# Side-chain swaps at the interface between a three-helix minibinder and NrdI

## The target surface and the starting design

The binder covers a patch of its target where loops rich in polar backbone meet helices that expose aromatic rings and acidic side chains. The target is the class Ib ribonucleoside-diphosphate reductase assembly flavoprotein NrdI from Enterococcaceae, possibly a single domain of it. NrdI proteins are small flavoproteins that help to assemble the metal cofactor of their partner reductase.

Target sequence: MLIVYLTLTGNTRRFVKKLEMDSLEIDSMNPFVQVDQPFVLVAPTYDIEATECINDFIEHENNLEHLKGVIGGGNLNFGDLFVFTAKDLSKEYDSDLLYSFEYSGTDVDVQNIKDIIEKLD

Starting binder, 78 residues: PPGMTPENYKKFVEEATKKIQKSVDRQLGPEDSLESRSITKIIVISALKFMERHPDKYDPNSDKSIKKVINMWADQNQ

A model of the two together, with the target as the first chain:
Amino acid sequence: MLIVYLTLTGNTRRFVKKLEMDSLEIDSMNPFVQVDQPFVLVAPTYDIEATECINDFIEHENNLEHLKGVIGGGNLNFGDLFVFTAKDLSKEYDSDLLYSFEYSGTDVDVQNIKDIIEKLD
Amino acid sequence: PPGMTPENYKKFVEEATKKIQKSVDRQLGPEDSLESRSITKIIVISALKFMERHPDKYDPNSDKSIKKVINMWADQNQ
């Protein structure tokens, strides 16, 4: 399973590194990468202008056919709007929201995501 | 945001920039940089648009709402 992610301040990168899995960091400079393998998307929480490269990546070539789920990072001060970027992506592409974590995640978050991803394989 | 006074807009931008820049510099390092300032502006814009989209939760002319939104978006970068 490939982990595709975007980060602005490094929180998402720090989380993804703890997973110790193959990963691809995307950014606004070059989201147009075809992956040709199953992947999960890890999205931070920001307005669409900052995260639209995620949409560009998912819609590039056949990438959408390989999307297995979305994971969101944010903070719970947002209340019911927690991880709204990941929730919006889940809705737009009809993909499951697999997990949500705060900031750079805990060891429990890492283990829970590893367990979820193992069941997707 | 609709209905936000020019005075409160300026207050929001100044206070959000100061607080968010501090949290971004903590994550990216204190010697940043055009990149750090660019990321701070992106987050300030996200915070403004977030408040605009949720007028039922956050009054753009309330000091309490302004402080709350700024704190939420600064905390995002811990």
């Amino acid at each position: 399973m490939l982990i595709v992610y975007l980060t602005l301040t490094g929180n998402t990168r720090r989380f993804v590194k703890k997973l110790e899995m193959d990963s691809l960091e995307i950014d606004s400079m070059n989201p147009f990468v075809q992956v040709d393998q199953p992947f999960v998307l890890v999205a931070p929480t920001y307005d669409i202008e900052a995260t639209e490269c995620i949409n560009d990546f998912i819609e590039h070539e056949n990438n959408l056919e390989h999307l297995k789920g979305v994971i969101g990072g944010g903070n719970l001060n947002f209340g019911d709007l927690f991880v709204f970027t990941a929730k919006d992506l889940s809705k737009e592409y009809d993909s499951d929201l697999l997990y949500s974590f705060e900031y750079s995640g805990t060891d429990v978050d890492v283990q829970n995501i590893k367990d979820i991803i193992e069941k997707l394989d | 945001p609709p209905g936000m006074t020019p005075e409160n807009y300026k207050k929001f931008v100044e206070e959000a920039t100061k607080k968010i820049q501090k949290s971004v510099d903590r994550q990216l390092g204190p010697e940043d940089s055009l990149e750090s300032r660019s990321i701070t502006k992106i987050i300030v814009i996200s915070a403004l648009k977030f408040m605009e989209r949720h007028p039922d939760k956050y009054d753009p002319n309330s000091d309490k709402s302004i402080k709350k939104v700024i704190n939420m978006w600064a905390d995002q970068n811990q």

On the target, loop residues L8, T9, T45, Y46, D47, G74, N75, D80, L81 and Y103 lined the site, together with helix residues N11, R14, E49, A50, N77, F78, F84 and D88. The binder met them with three helices. Its W73 and F50 lay on the aromatic patch around target F78 and F84, its K49 and R53 paired with target acids, and its Q76 formed hydrogen bonds with the target loops.

Both the structures and the verdicts on binding below were computed from predicted complexes, not measured, so whether any of these designs binds is unknown. Each mutant was built on the parent sequence, the best design so far, which was replaced only when a mutant was predicted to bind better.

## Helices 1 and 2 and the loop that follows

The first mutant carried L28->P/S46->T. It was expected to be a weaker binder than the parent sequence. Binder L28 had rested on target T9, whereas P28 only grazed target R14. S46 had hydrogen-bonded to the backbone of target D47; T46 touched target Y46 and D47 without that bond. The loss of leucine's greasy contact may have contributed, but the two swaps were not separated.

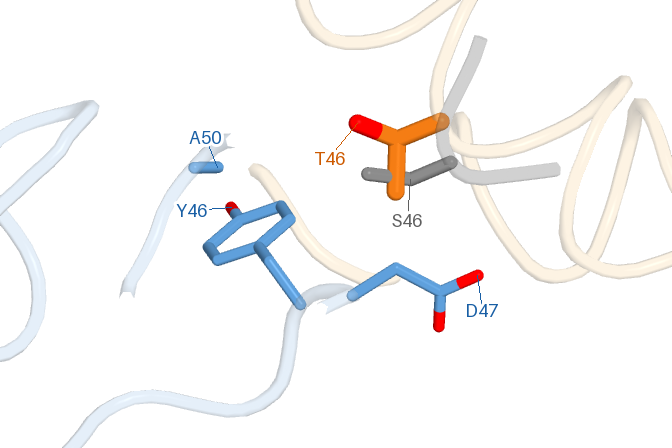
Binder swap S46->T, with the old side chain in gray, the new one in orange and target Y46, D47 and A50 in blue. Here and below, any dashes link polar atoms that lie close in one sampled model; some don't hold up in repeat predictions, and the text doesn't count them.

The next mutant, H54->F/K57->Y/Y58->F, was expected to be a stronger binder, and all three swaps entered the parent sequence. F54 kept H54's contact with target L81 and added target F84. Y57 also stayed on L81 but gave up K57's salt bridge with target D80. Position 58 had no steady target contact before or after. Elsewhere, binder R53 moved its salt bridge from target D47 to D88. The added aromatic surface probably suited the greasy L81 and F84, though the credit cannot be divided.

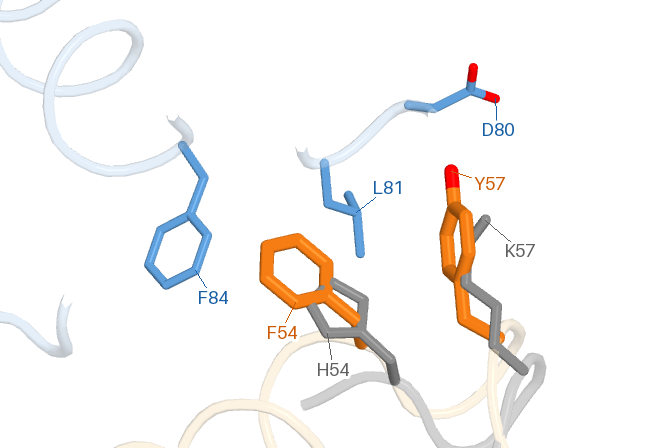
Binder swaps K57->Y and H54->F, with target D80, L81 and F84.

## Helix 3

W73->L came next, and this mutant was expected to be a much weaker binder. In the parent sequence, W73 covered target Y46, F78 and F84; L73 reached only Y46. Binder D75 also lost its hydrogen bond to target N77, while new contacts by binder I39 and I43 with target L8 did not make up the difference. Leucine is smaller and not aromatic, which probably left the two phenylalanines poorly covered.

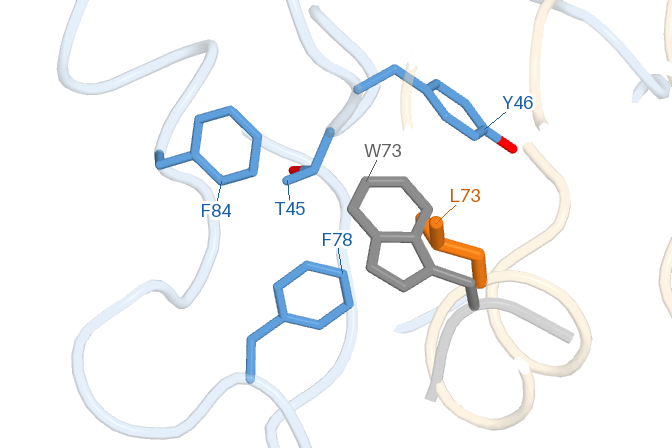
Binder swap W73->L, with target T45, Y46, F78 and F84.

With S65->D, the mutant was expected to be a stronger binder than its parent, and D65 was carried forward. Neither S65 nor D65 had a steady target contact. Binder Y57 gained contact with target D80, but I42 lost target A50, and N77 lost its hydrogen bond to target Y46. These contacts do not explain the gain.

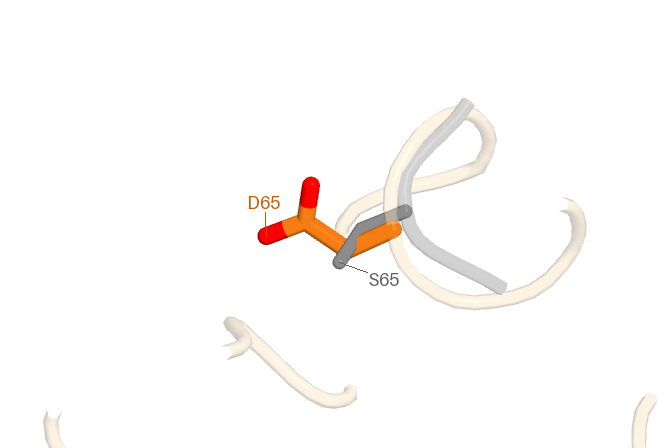
Binder swap S65->D, with no target residue close enough to be drawn.

The mutant N77->A, a single swap, was predicted to bind less well than the parent sequence. Binder N77 had rested on target T9, which A77 hardly reached. The neighboring Q76 lost a hydrogen bond from its backbone to target N11, though it gained contact with target F78. The shorter alanine side chain is a likely reason for the weakened contact.

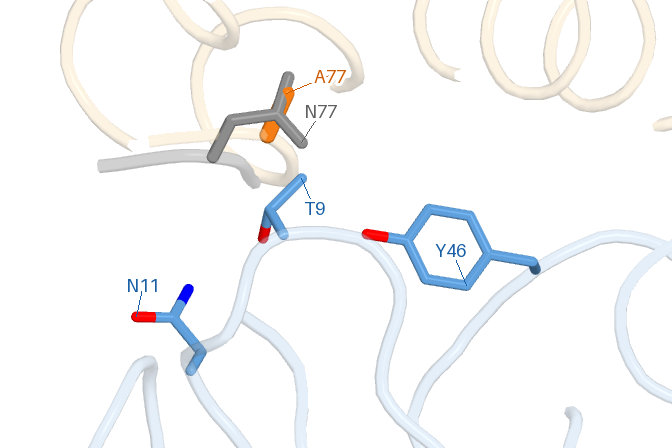
Binder swap N77->A, with target T9, N11 and Y46.

## The acidic edge and the polar loops

S46->N/K49->E/Q76->R gave a mutant that was expected to be a much weaker binder. N46 kept the contact and hydrogen bond with target D47 and added target Y46. K49 had formed a salt bridge with target E49; E49 on the binder instead sat near target D47 and E49, both of the same charge. Q76 had hydrogen-bonded to target N75 and the backbones of T45 and N75, but R76 touched only target Y103. Repulsion between acids probably hurt, although the three swaps came together.

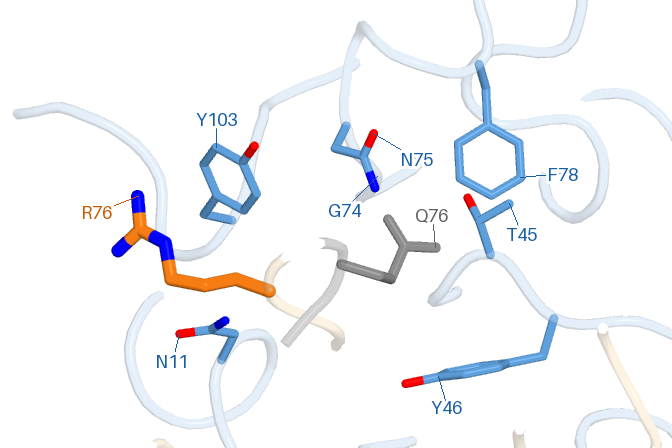
Binder swap Q76->R, with target N11, T45, Y46, G74, N75, F78 and Y103.

The mutant I43->M/M72->I/Q76->M was likewise expected to be a far weaker binder than the parent sequence. Before the swaps, I43 lay against target Y46, M72 against target N77 and F78, and Q76 held its hydrogen bonds to the target loops. The mutant's predicted pose was too uncertain for its new contacts to be read. Methionine cannot replace the side-chain hydrogen bonds of Q76, but the share of each swap remains unknown.

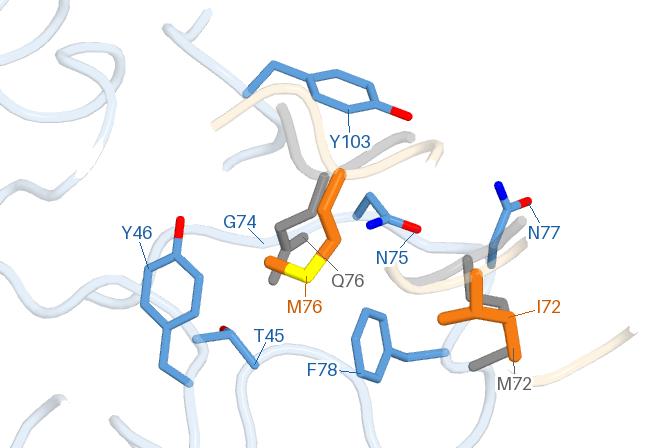
Binder swaps Q76->M and M72->I, with target T45, Y46, G74, N75, N77, F78 and Y103.

For I39->V/K49->E/Q78->K, the prediction was again a weaker binder. V39 grazed target L8 and T9 much as I39 had, and K78 stayed on target Y103 as Q78 had. The clearest change was at position 49, where the salt bridge with target E49 disappeared and the new glutamate lay against target D47. Like charges offer a plausible reason, but no swap was tested alone.

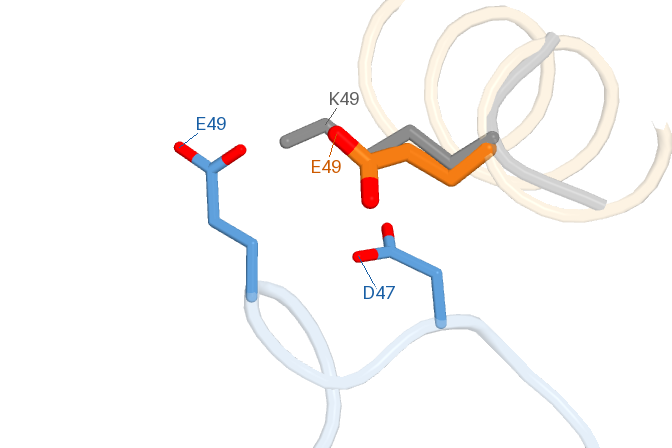
Binder swap K49->E, with target D47 and E49.

S46->L/F54->A/Q78->E followed, and the mutant was expected to be a much weaker binder. In the parent sequence, S46 hydrogen-bonded to the backbone of target D47, F54 covered target L81 and F84, and Q78 touched target Y103. The new placement was again too uncertain to read. Leucine cannot form the serine's side-chain hydrogen bond, but the loss cannot be assigned to one swap.

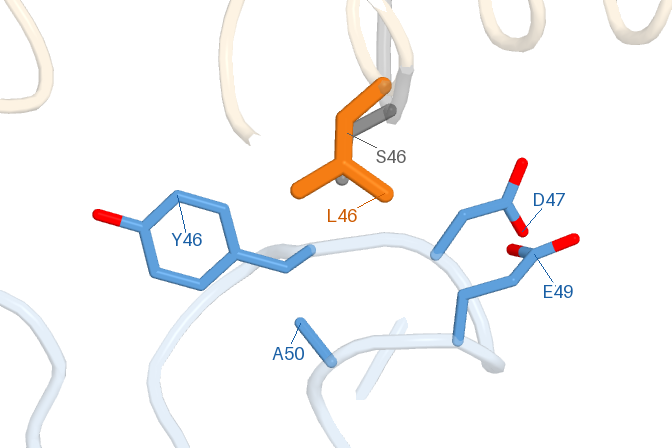
Binder swap S46->L, with target Y46, D47, E49 and A50.

## The loop aromatics and the outer helix faces

F54->Y was tested by itself, and this mutant was expected to be a much weaker binder than the parent sequence. Y54 stayed on target L81 but lost F84, and binder Y57 lost target D80. A new contact between binder Q76 and target G74 did not compensate. The only chemical difference was a hydroxyl group, whose polarity may suit this greasy spot poorly.

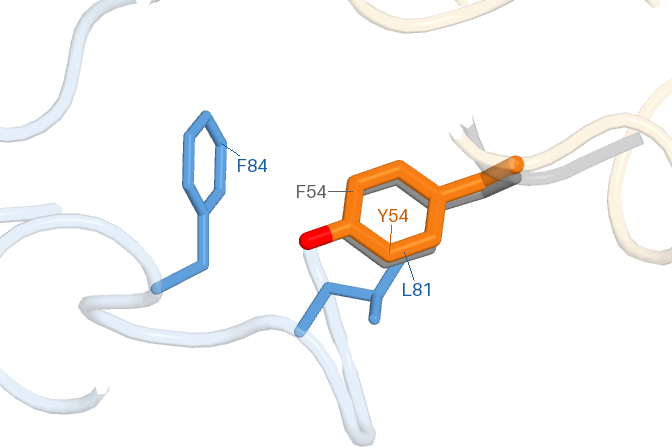
Binder swap F54->Y, with target L81 and F84.

In S23->A/S38->R, both swaps lay away from the interface. The mutant was expected to be a stronger binder, and the pair joined the parent sequence. Neither position had a steady target contact before or after. Binder I39 gained contact with target L8, while Q76 exchanged some hydrogen bonds for contact with target G74 and N75. That mixed picture does not explain the improvement, nor does it show which swap mattered.

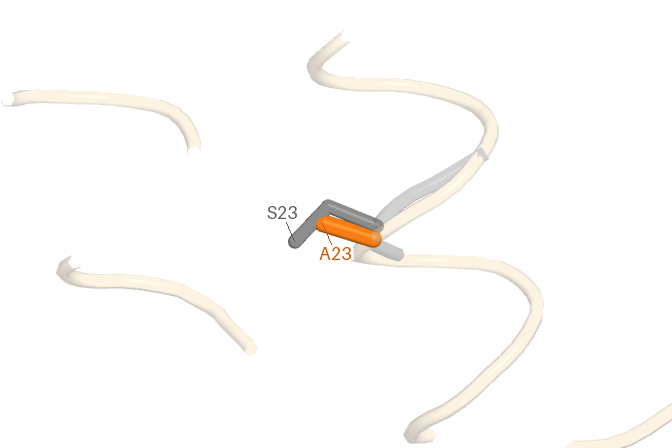
Binder swap S23->A, with no target residue close enough to be drawn.

Q27->A/F50->Y/F54->Y was expected to be a far weaker binder. A27 lost Q27's hydrogen bond to target R14 and most of its contact with T9. Y50 kept target F78 and L81 but not F84, while Y54 remained on L81, as F54 had. Added polarity among greasy residues may again have been unfavorable; F54->Y had already scored badly alone, but the effects of the other two swaps stay unresolved.

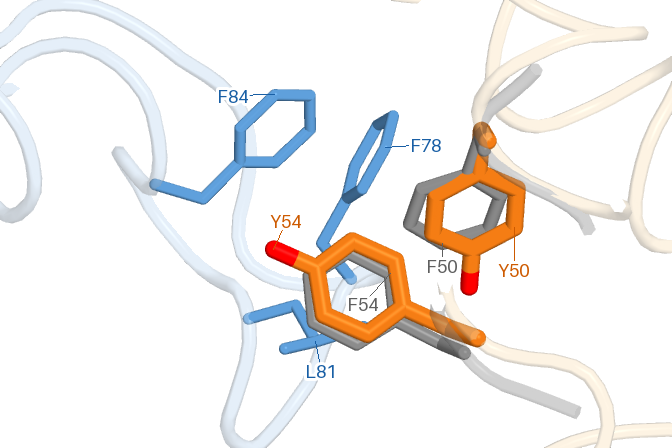
Binder swaps F50->Y and F54->Y, with target F78, L81 and F84.

## The aromatic patch and its charged rim

The mutant K49->M/M72->F was expected to be a much weaker binder than the parent sequence. M49 still touched target D47 but could not keep K49's salt bridge with target E49. F72 held the same target neighbors as M72, N77 and F78. The lost charge pairing is the more visible change, although the larger ring at position 72 may also have mattered.

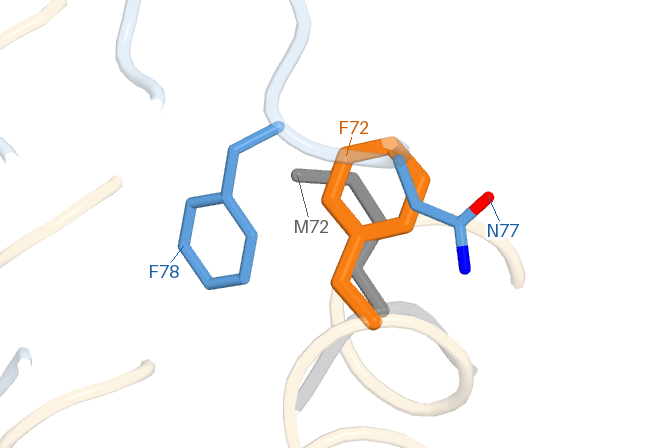
Binder swap M72->F, with target N77 and F78.

R53->K/W73->M also produced a mutant expected to be a much weaker binder. K53 preserved the salt bridge with target D88 and gained contact with target F84. M73, however, kept only F78 of the three aromatic target residues that W73 had covered, and binder S46 lost its packing against target D47. The smaller, non-aromatic methionine is the likelier culprit, but the pairing prevents a firm assignment.

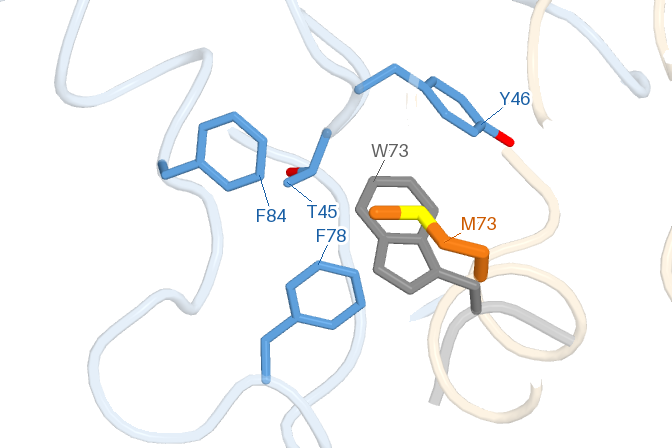
Binder swap W73->M, with target T45, Y46, F78 and F84.

With Q78->T alone, the mutant was predicted to be a weaker binder. Both Q78 and T78 only skimmed target N11 and Y103. Nearby, binder Q76 traded its contact with target G74 and N75 for hydrogen bonds to N11 and N75, and binder N77 lost contact with target Y46. The contacts give no clear reason for the decline.

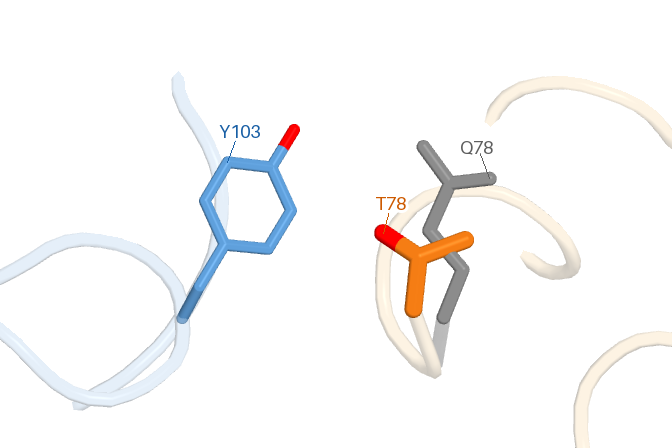
Binder swap Q78->T, with target Y103.

W73->V was expected to be a far weaker binder than its parent. V73 just reached target F78 and lost both Y46 and F84. Binder L28 also left target T9, and S46 lost its packing against D47. Valine's small side chain probably could not cover the aromatic patch.

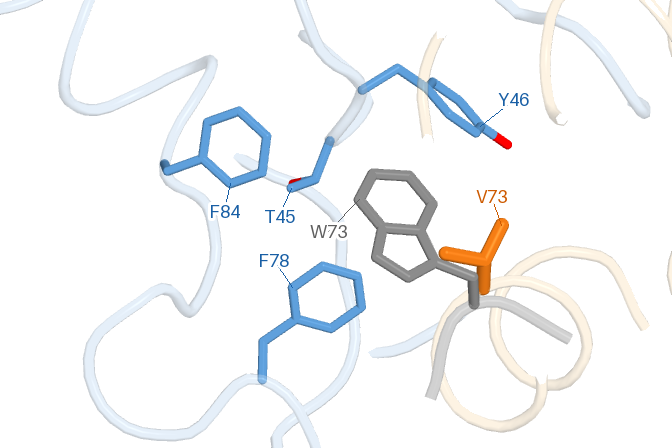
Binder swap W73->V, with target T45, Y46, F78 and F84.

Q76->R, now on its own, gave a mutant that was expected to be a weaker binder. Q76 had hydrogen-bonded to the backbone of target T45 and touched target G74, N75 and F78. R76 lay on target Y46 instead, with a hydrogen bond from its backbone to N11. Binder N77 also lost its contacts with target T9 and its hydrogen bond to Y46. The longer, charged arginine probably fitted poorly where a neutral side chain had sat.

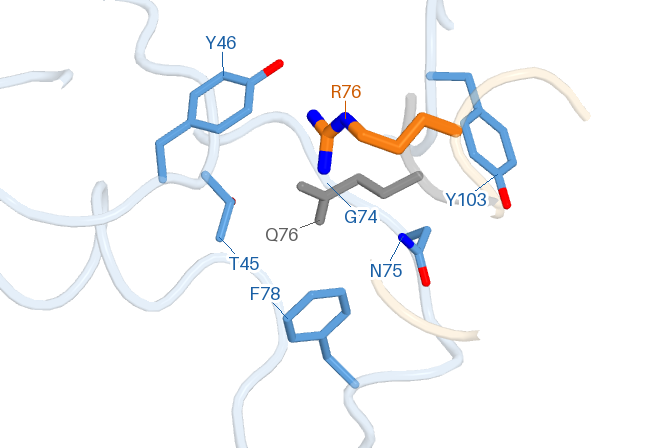
Binder swap Q76->R, with target T45, Y46, G74, N75, F78 and Y103.

Q27->F/K49->M was also expected to be a weaker binder than the parent sequence. F27 touched target T9, N11 and R14, but gave up Q27's hydrogen bond to R14. M49 again kept target D47 and lost the salt bridge with E49. More contact at position 27 evidently did not offset the mutant's losses, of which the missing charge pair is a plausible part.

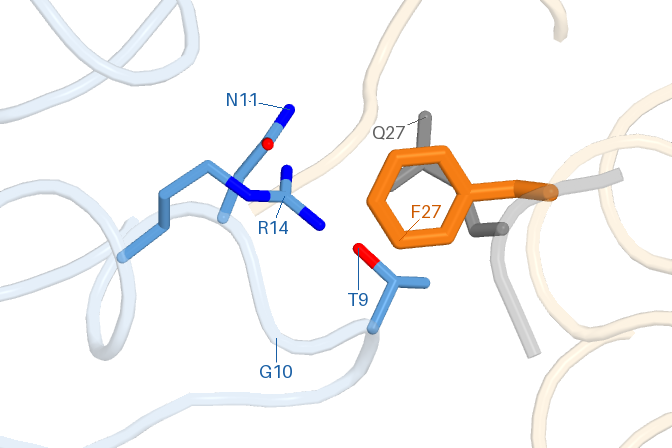
Binder swap Q27->F, with target T9, G10, N11 and R14.

Finally, R53->Q was expected to be a much weaker binder. R53 had formed a salt bridge with target D88; Q53 only brushed D88 and F84. Since glutamine is neutral, it could not replace that charge pairing, the likeliest reason for the loss.

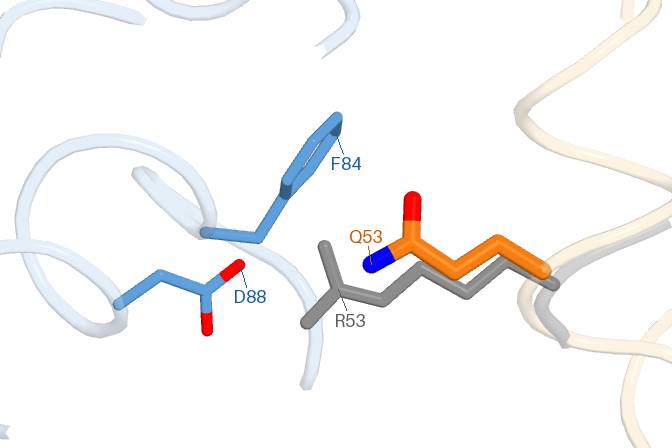
Binder swap R53->Q, with target F84 and D88.

## The final complex and what the site asks of a binder

The best design overall was the last parent sequence, carrying S23->A, S38->R, H54->F, K57->Y, Y58->F and S65->D. It was expected to be a far stronger binder than the starting design.

Final binder: PPGMTPENYKKFVEEATKKIQKAVDRQLGPEDSLESRRITKIIVISALKFMERFPDYFDPNSDKDIKKVINMWADQNQ

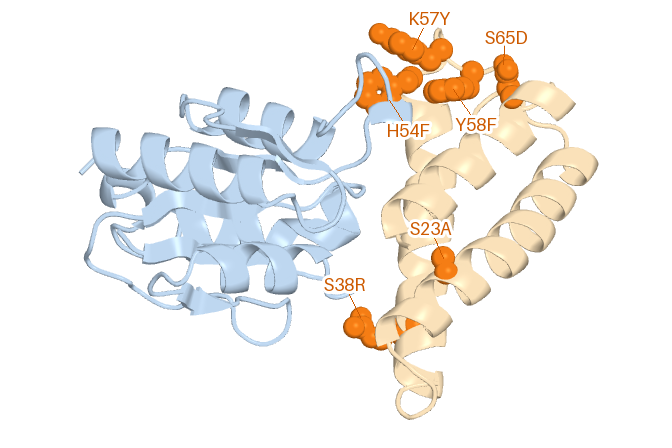
The whole final complex, with the target in pale blue, the binder in pale orange and the side chains that differ from the start as orange spheres.

The predictions favored, above all, a large aromatic side chain at binder position 73, over target Y46, F78 and F84. Leucine and valine alone each brought a large predicted loss, as did methionine alongside R53->K. Position 54 favored phenylalanine against target L81, and adding a hydroxyl there was costly. F50 belongs to the same greasy patch, but its tyrosine swap was never isolated.

Around this patch, the target's acids favored positive charge. R53 should keep its salt bridge with target D88; whether lysine could serve there remains open. K49 faces target D47 and E49, and every mutant with glutamate or methionine there was predicted to be weaker, though always alongside other swaps.

At the polar loops, the predictions favored neutral side chains that can hydrogen-bond: Q76 near target T45, G74 and N75, and N77 near target T9 and Y46. Arginine at 76 and alanine at 77 were each unfavorable alone. S46, beside target D47, looks worth keeping, but its replacements were tested only in combination.

Contacts were not the whole story. S65->D alone, and S23->A/S38->R together, improved the prediction without touching the target, so positions outside the interface also deserve testing.